Mutating a helical minibinder against an SRPBCC family protein

The target was an SRPBCC family protein from Roseobacteraceae, or possibly one domain of it. Its site combined a largely nonpolar patch of strands with an acidic stretch and a neighbouring helix.

Target sequence: MTIIAKVSATAISLLSATTAWAADYKVKRSLELQSSPTRAWHTIGDFCDIDDWHPKVSGCSLKVMDGSLVRVLTLEGGDEVTQKRIAQEAGLSYTYKTVRSSSPVENHTATLSVEPLGKPLIEWSANFSSDDPAMEQVIVDEIEAGLAAIDLLLAASGSR

Starting sequence of the 64-residue binder: SNFSGIQQELIYDLYSKAFKKTKNKKEFMKLGKGTAKANGLNLTEKDLTDLYELHSREKAAAEQ

Structure prediction before any mutation:
Amino acid sequence: MTIIAKVSATAISLLSATTAWAADYKVKRSLELQSSPTRAWHTIGDFCDIDDWHPKVSGCSLKVMDGSLVRVLTLEGGDEVTQKRIAQEAGLSYTYKTVRSSSPVENHTATLSVEPLGKPLIEWSANFSSDDPAMEQVIVDEIEAGLAAIDLLLAASGSR
Amino acid sequence: SNFSGIQQELIYDLYSKAFKKTKNKKEFMKLGKGTAKANGLNLTEKDLTDLYELHSREKAAAEQ
Repeated sequence: MTIIAKVSATAISLLSATTAWAADYKVKRSLELQSSPTRAWHTIGDFCDIDDWHPKVSGCSLKVMDGSLVRVLTLEGGDEVTQKRIAQEAGLSYTYKTVRSSSPVENHTATLSVEPLGKPLIEWSANFSSDDPAMEQVIVDEIEAGLAAIDLLLAASGSR
Repeated sequence: SNFSGIQQELIYDLYSKAFKKTKNKKEFMKLGKGTAKANGLNLTEKDLTDLYELHSREKAAAEQ
């Protein structure tokens, strides 16, 4: 039986205004690592690794635009999402923003990271706004599915 | 090669997908030339060989 790593949930919701146009969301989930942080980052840390580990991403291509690394994701429904890497710490994290998407999500930024100190973990966080209240749960579900898939991938490849 | 330090990191990362998609150096060189053309990069065969070797060393180090 595969030991499923504990996923810690922290959700922060802004109080909706009476006009209820758009709301800001911050979501963060983590996966406790059973393998070394270095091996984990080698597996997931390339910007286009995501189509190898995320179940809803069927393709990824890289290009350079205006001095920045950009990925174009193909999602399982055929939609494309374009994301620009805006920061990184080598071996530890990358941060990106979504620059083109069909989703009703604005100002989407996210960080994927490995936290090597204490209990090693992978953390995936996002900030975004939307006028569709269902989008917070959609984004949480995508993050949790990705972390669950990473857990399985690392267990299968690493034996610990 | 004649990259700046920041440009070297960016180009290293750009080629990560090409390295992982190909089985050997010959396939990497072929895909790598296409990647350079698509991004307007003037990379020599030596530059592409260096990229292949850097990615190979990183993979080997991570598997220890």

All structures and effects on binding described here were predicted by computation, and none was measured.

At the start, binder helix 1 laid L10 and L14 on the strand patch around target V64 and L69, while its K17 and K20 paired with target D46, D49 and D51. Binder D13 reached target R85 and Q88. In helix 2, N39 hydrogen-bonded to the backbone of target V64, and in helix 3, A62 touched target H42. Each design was made from the best so far, called the parent sequence, and compared with it.

1. Y15M replaced a helix 1 tyrosine that had no stable contact with the target. The modelled interface improved, and the mutation was kept. M15 made no stable contact either, but the binder shifted: I6 settled on target V64, G67 and S68, L10 left the latter two, and D13 lost its hydrogen bond to target Q88. The benefit was probably indirect, arising from how the helix was seated.

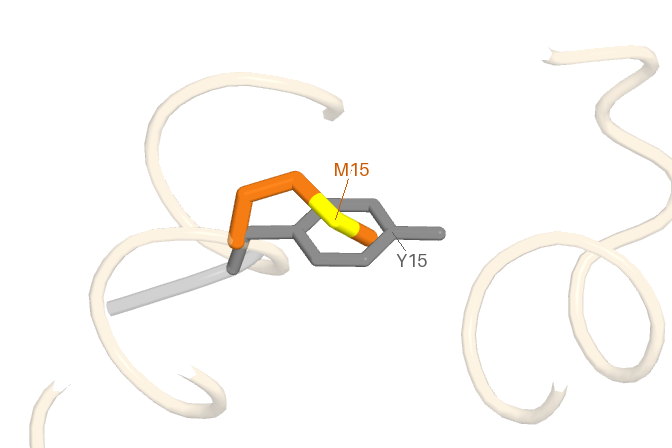
Y15M, with the old binder overlaid on the new pose, the old side chain gray and the new orange; target residues, blue in close-ups, are too distant to appear. In every panel, a dashed line is a polar contact in that particular model; the description keeps to bonds found in a majority of the models.

2. A62Q lengthened a helix 3 alanine that rested against target T38 and H42. The design came out far behind in the prediction. No reliable bound arrangement emerged, perhaps because glutamine needed more room than the target helix allowed.

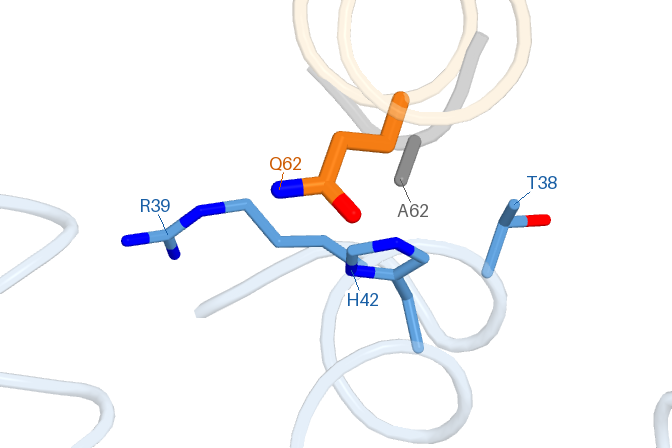
A62Q beside target T38, R39 and H42.

3. In the parent sequence, E9 of helix 1 formed a salt bridge with target R85 and a hydrogen bond with Q88. E9M was expected to hurt greatly, and the binder could not be placed with confidence. Methionine has a similar reach, but presumably could not replace the hydrogen-bonding oxygens.

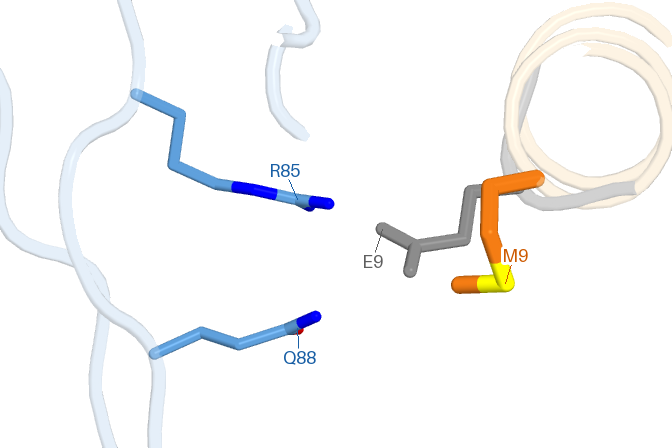
E9M overlaid on the earlier pose, near target R85 and Q88.

4. K17M changed a helix 1 lysine that paired with target D51 and D52, lay against C48 and hydrogen-bonded to its backbone. The modelled interface deteriorated sharply, leaving no dependable pose. Since methionine keeps a long chain but lacks the ammonium group, the charged tip was probably what this acidic stretch required.

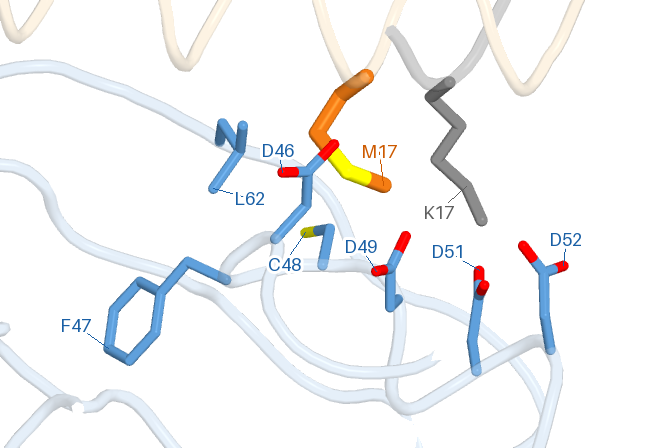
K17M among target residues including C48, D51 and D52.

5. E9K reversed the charge of the binder glutamate that engaged target R85 and Q88. In the prediction it fell far behind, with its placement uncertain. Lysine cannot accept a hydrogen bond from arginine, and the two positive charges may also have repelled each other.

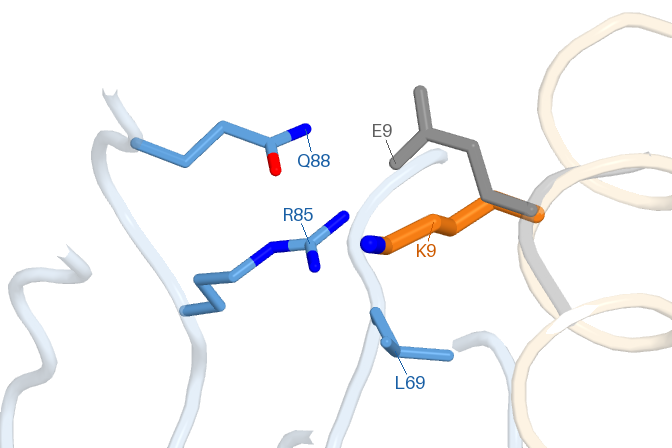
E9K superimposed on the earlier pose, with target L69, R85 and Q88.

6. D13Y put an aromatic ring in place of a helix 1 aspartate that now lay near the like-charged target D46. The mutation was expected to hurt severely. No convincing complex formed in the model, suggesting that any relief of repulsion was outweighed by the ring's bulk or the loss of the carboxylate.

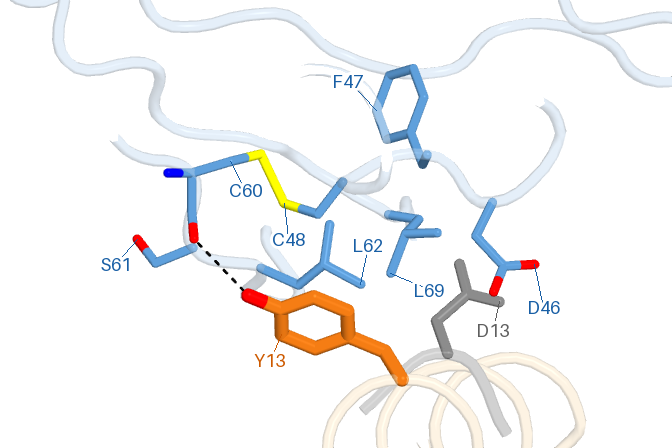
D13Y near target residues including D46, F47, L62 and L69.

7. E9I offered target R85 and Q88 a branched hydrocarbon instead of their glutamate partner. The modelled interface deteriorated greatly, and the binder's position was unresolved. Isoleucine probably left these polar groups without a partner.

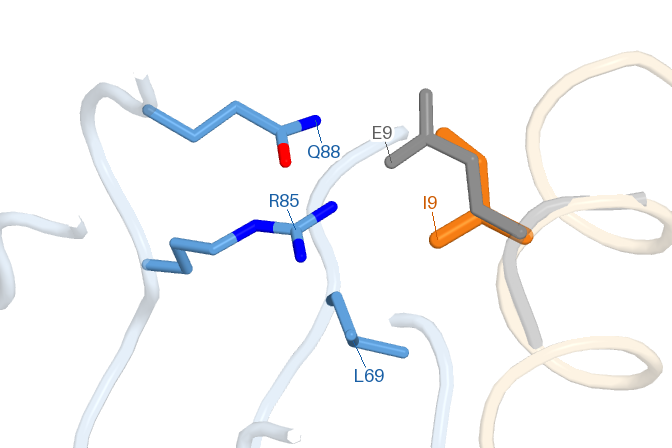
E9I laid over the earlier pose, beside target L69, R85 and Q88.

8. With E9W, the same link to target R85 and Q88 gave way to an indole ring. This design came out far behind in the prediction and had no trustworthy pose. Tryptophan can stack against arginine, but here it apparently could not substitute for a slender hydrogen-bond acceptor.

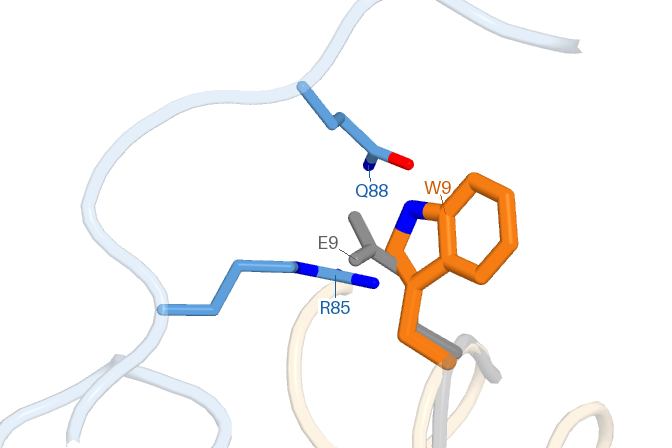
E9W overlaid on the earlier pose, with target R85 and Q88.

9. D13E added one methylene to the binder acid lying near target D46. The modelled interface improved, and this became the parent sequence. E13 remained close to that like charge, but formed a salt bridge with target R85, hydrogen-bonded to the F47 backbone and nestled against D46, F47, L62 and L69. The extra length probably brought the carboxylate to partners that aspartate could not reach in this pose.

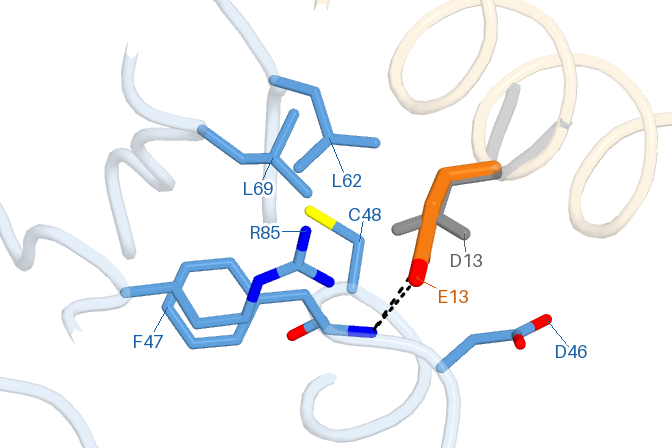
D13E among target D46, F47, C48, L62, L69 and R85.

10. I6N made a polar residue of the helix 1 isoleucine covering target V64, G67, S68 and L69. It was expected to hurt substantially. N6 only grazed target G67, and binder E13 lost contact with target L62. An amide, which is costly to remove from water, seemed poorly suited to this largely nonpolar surface.

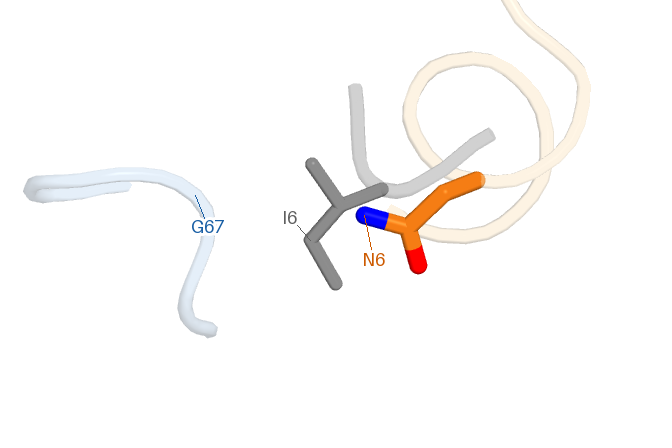
I6N near target G67, with the old binder superimposed on the new pose.

11. I6T and K59Q together altered that isoleucine on the strand patch and a helix 3 lysine resting on target H42. The modelled interface deteriorated markedly. Neither new residue held a lasting contact, and the binder shifted, bringing L14 onto target K63 and V64 but breaking the bridge from E9 to target R85. Lost nonpolar packing was a plausible cause, although the two mutations' effects could not be separated.

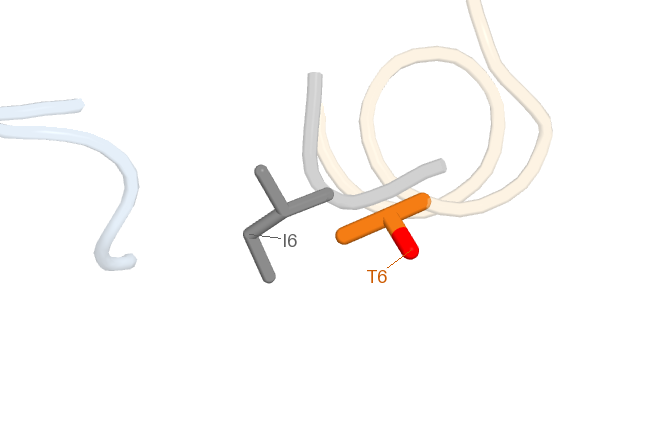
I6T, with the old binder overlaid on the new pose and no target residue near enough to draw.

12. K37I exchanged a helix 2 lysine that had no persistent target contact. The design came out about level in the prediction and was not kept. Isoleucine also stayed clear of the target, which probably explained the indifference.

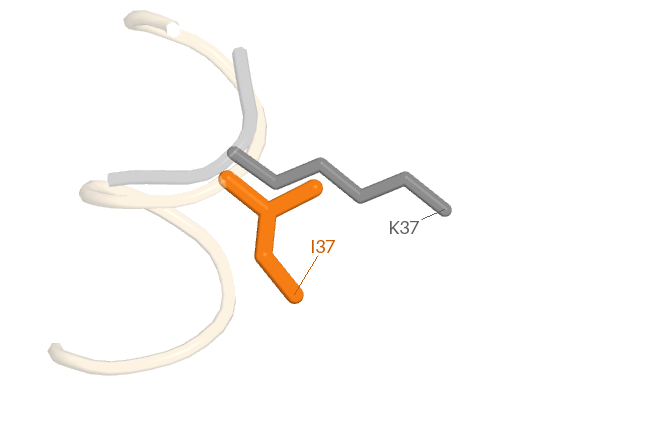
K37I, with no target residue close enough to show.

13. L14F enlarged a helix 1 leucine that leaned on target L62. The modelled interface deteriorated. F14 scarcely met that residue; binder L10 gained contact with target K63, and E13 traded its contact with target L69 for a hydrogen bond to the C48 backbone. A flat ring apparently fitted less well than branched leucine, despite being hydrophobic.

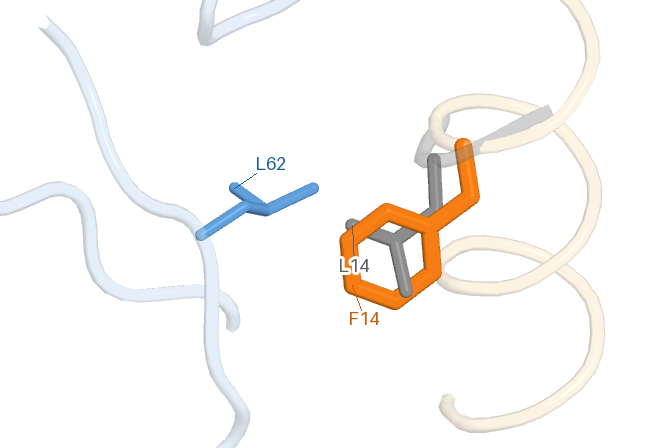
L14F beside target L62.

14. L14H placed a smaller, more polar ring where the binder leucine met target L62. It came out far behind in the prediction. H14 made only marginal contact, and binder L10 and E13 both left target L69, although E13 gained a hydrogen bond to the target C48 backbone. Polarity may have compounded the poor fit of a ring.

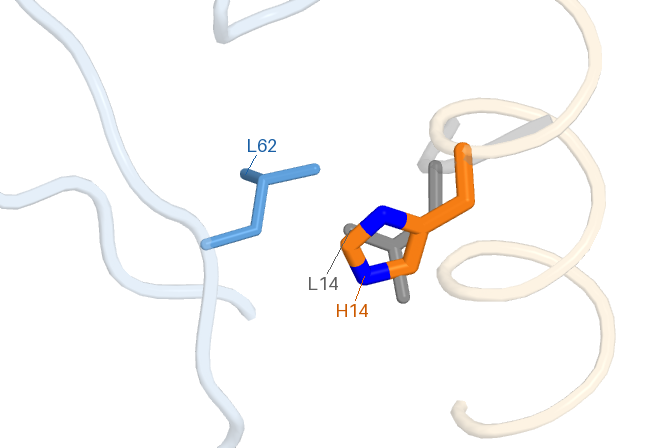
L14H next to target L62.

15. A62H replaced the binder alanine, which in this parent sequence touched only target H42. The mutation was expected to hurt greatly. H62 contacted target T38 and H42 and hydrogen-bonded to the latter, but binder K20 lost its bridge to target D46, K59 left target H42, and E13 left target L69. Accommodating the ring seemed to cost more elsewhere than it gained locally.

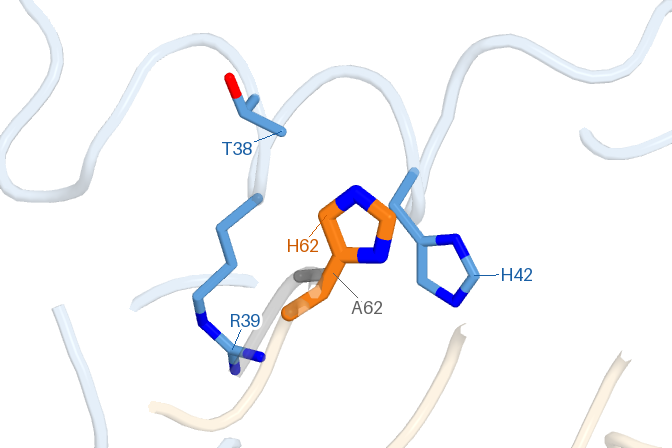
A62H with target T38, R39 and H42.

16. A62E introduced an acid at the same contact with target H42. The design came out behind in the prediction. E62 lay against target T38, R39 and H42, with a salt bridge to R39 and a hydrogen bond to H42, while binder E13 lost its packing against target L62 and L69. The charge pair may have partly offset the cost of a larger side chain.

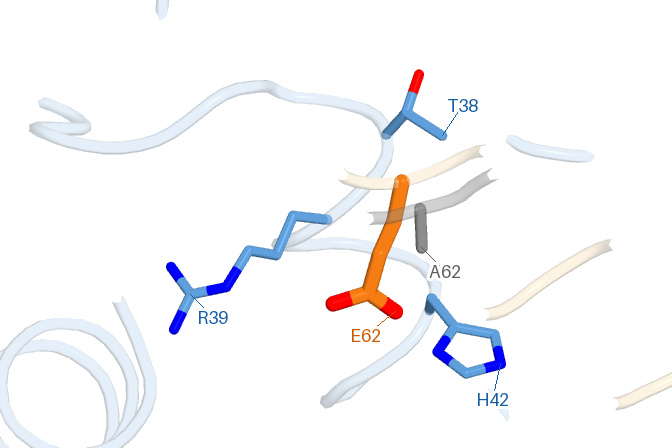
A62E alongside target T38, R39 and H42.

17. E13R reversed the charge of the binder glutamate that sat near target D46 and bonded to R85 and the F47 backbone. The modelled interface deteriorated severely. R13 paired with target D46, and binder K21 with target D52, but R13 lacked the backbone bond and faced the positive target R85. Satisfying R85 and the backbone appeared to matter more than complementing D46.

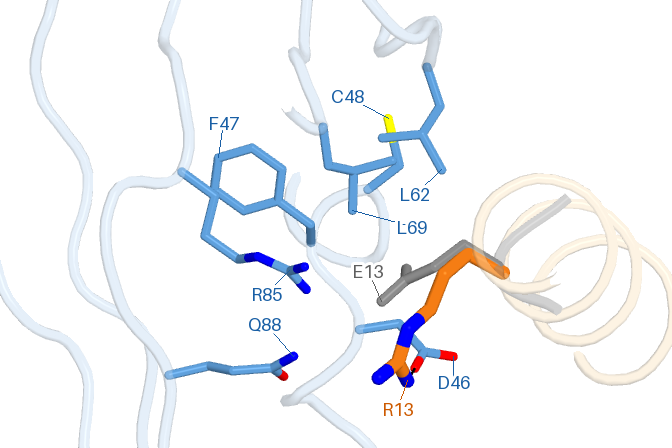
E13R among target residues including D46, F47, L62 and R85.

18. E9Q and K59R together changed the binder glutamate bonded to target R85 and Q88 and the lysine lying on target H42. The pair was expected to help, and both were kept. Q9 held target R85 through a hydrogen bond and no longer bonded to Q88; R59 stayed on target H42, and E13 lost contact with target L62. A neutral acceptor thus seemed sufficient at position 9 in this context. The contacts did not explain the gain, and neither mutation could be credited alone.

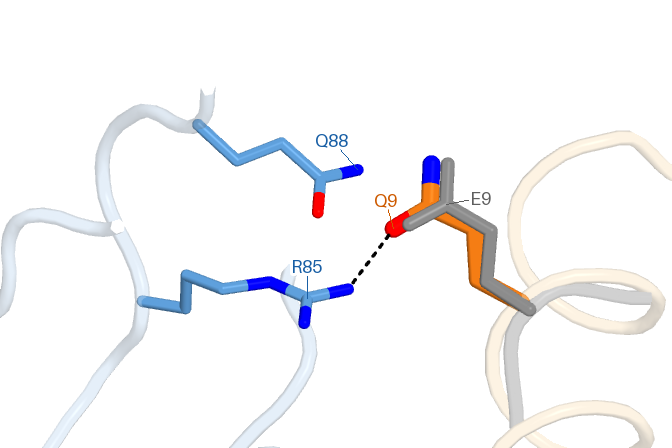
E9Q near target R85 and Q88.

19. E13F substituted a nonpolar ring for the binder glutamate that touched target D46 and L69 and bonded to R85 and the F47 backbone. It finished far behind in the prediction, without a credible bound position. Phenylalanine could make neither polar bond, and its bulk may have added to the penalty.

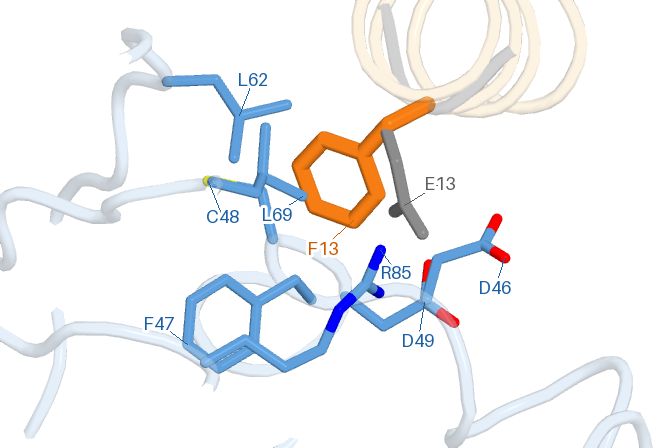
E13F overlaid on the earlier pose, near target residues including D46, F47, L69 and R85.

The best was design 18, carrying E9Q, D13E, Y15M and K59R. It came out far ahead of the starting binder in the prediction, with a confidently modelled interface.

Final sequence: SNFSGIQQQLIYELMSKAFKKTKNKKEFMKLGKGTAKANGLNLTEKDLTDLYELHSRERAAAEQ

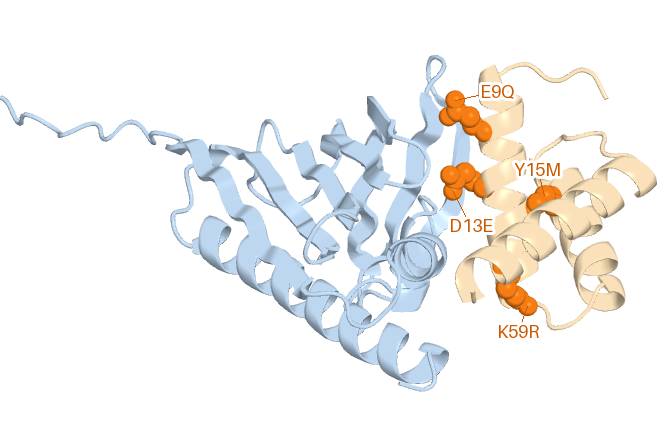
The final complex, with the target pale blue, the binder pale orange and the side chains changed from the start as orange spheres.

The predictions favored an interface carried mainly by binder helix 1. Aliphatic I6, L10 and L14 covered the strand patch around target L62, V64 and L69. Position 13 was best served by glutamate, which reached target R85 and the F47 backbone, and position 9 by a hydrogen-bond acceptor for R85, either glutamate or, alongside K59R, glutamine. Binder K17 and K20 supplied positive charge to target D46, D49, D51 and D52, while S16 hydrogen-bonded to target D46. In helix 3, a long basic residue at 59 and a small alanine at 62 suited the surface around target H42. Away from direct contact, methionine was preferred to tyrosine at 15.

The predictions disfavored small polar residues at binder position 6, nonpolar residues or lysine at 9, rings at 13 or 14, arginine at 13, loss of the charge at 17 and larger side chains at 62. A new salt bridge or hydrogen bond was not enough to secure a predicted gain when established contacts gave way around it.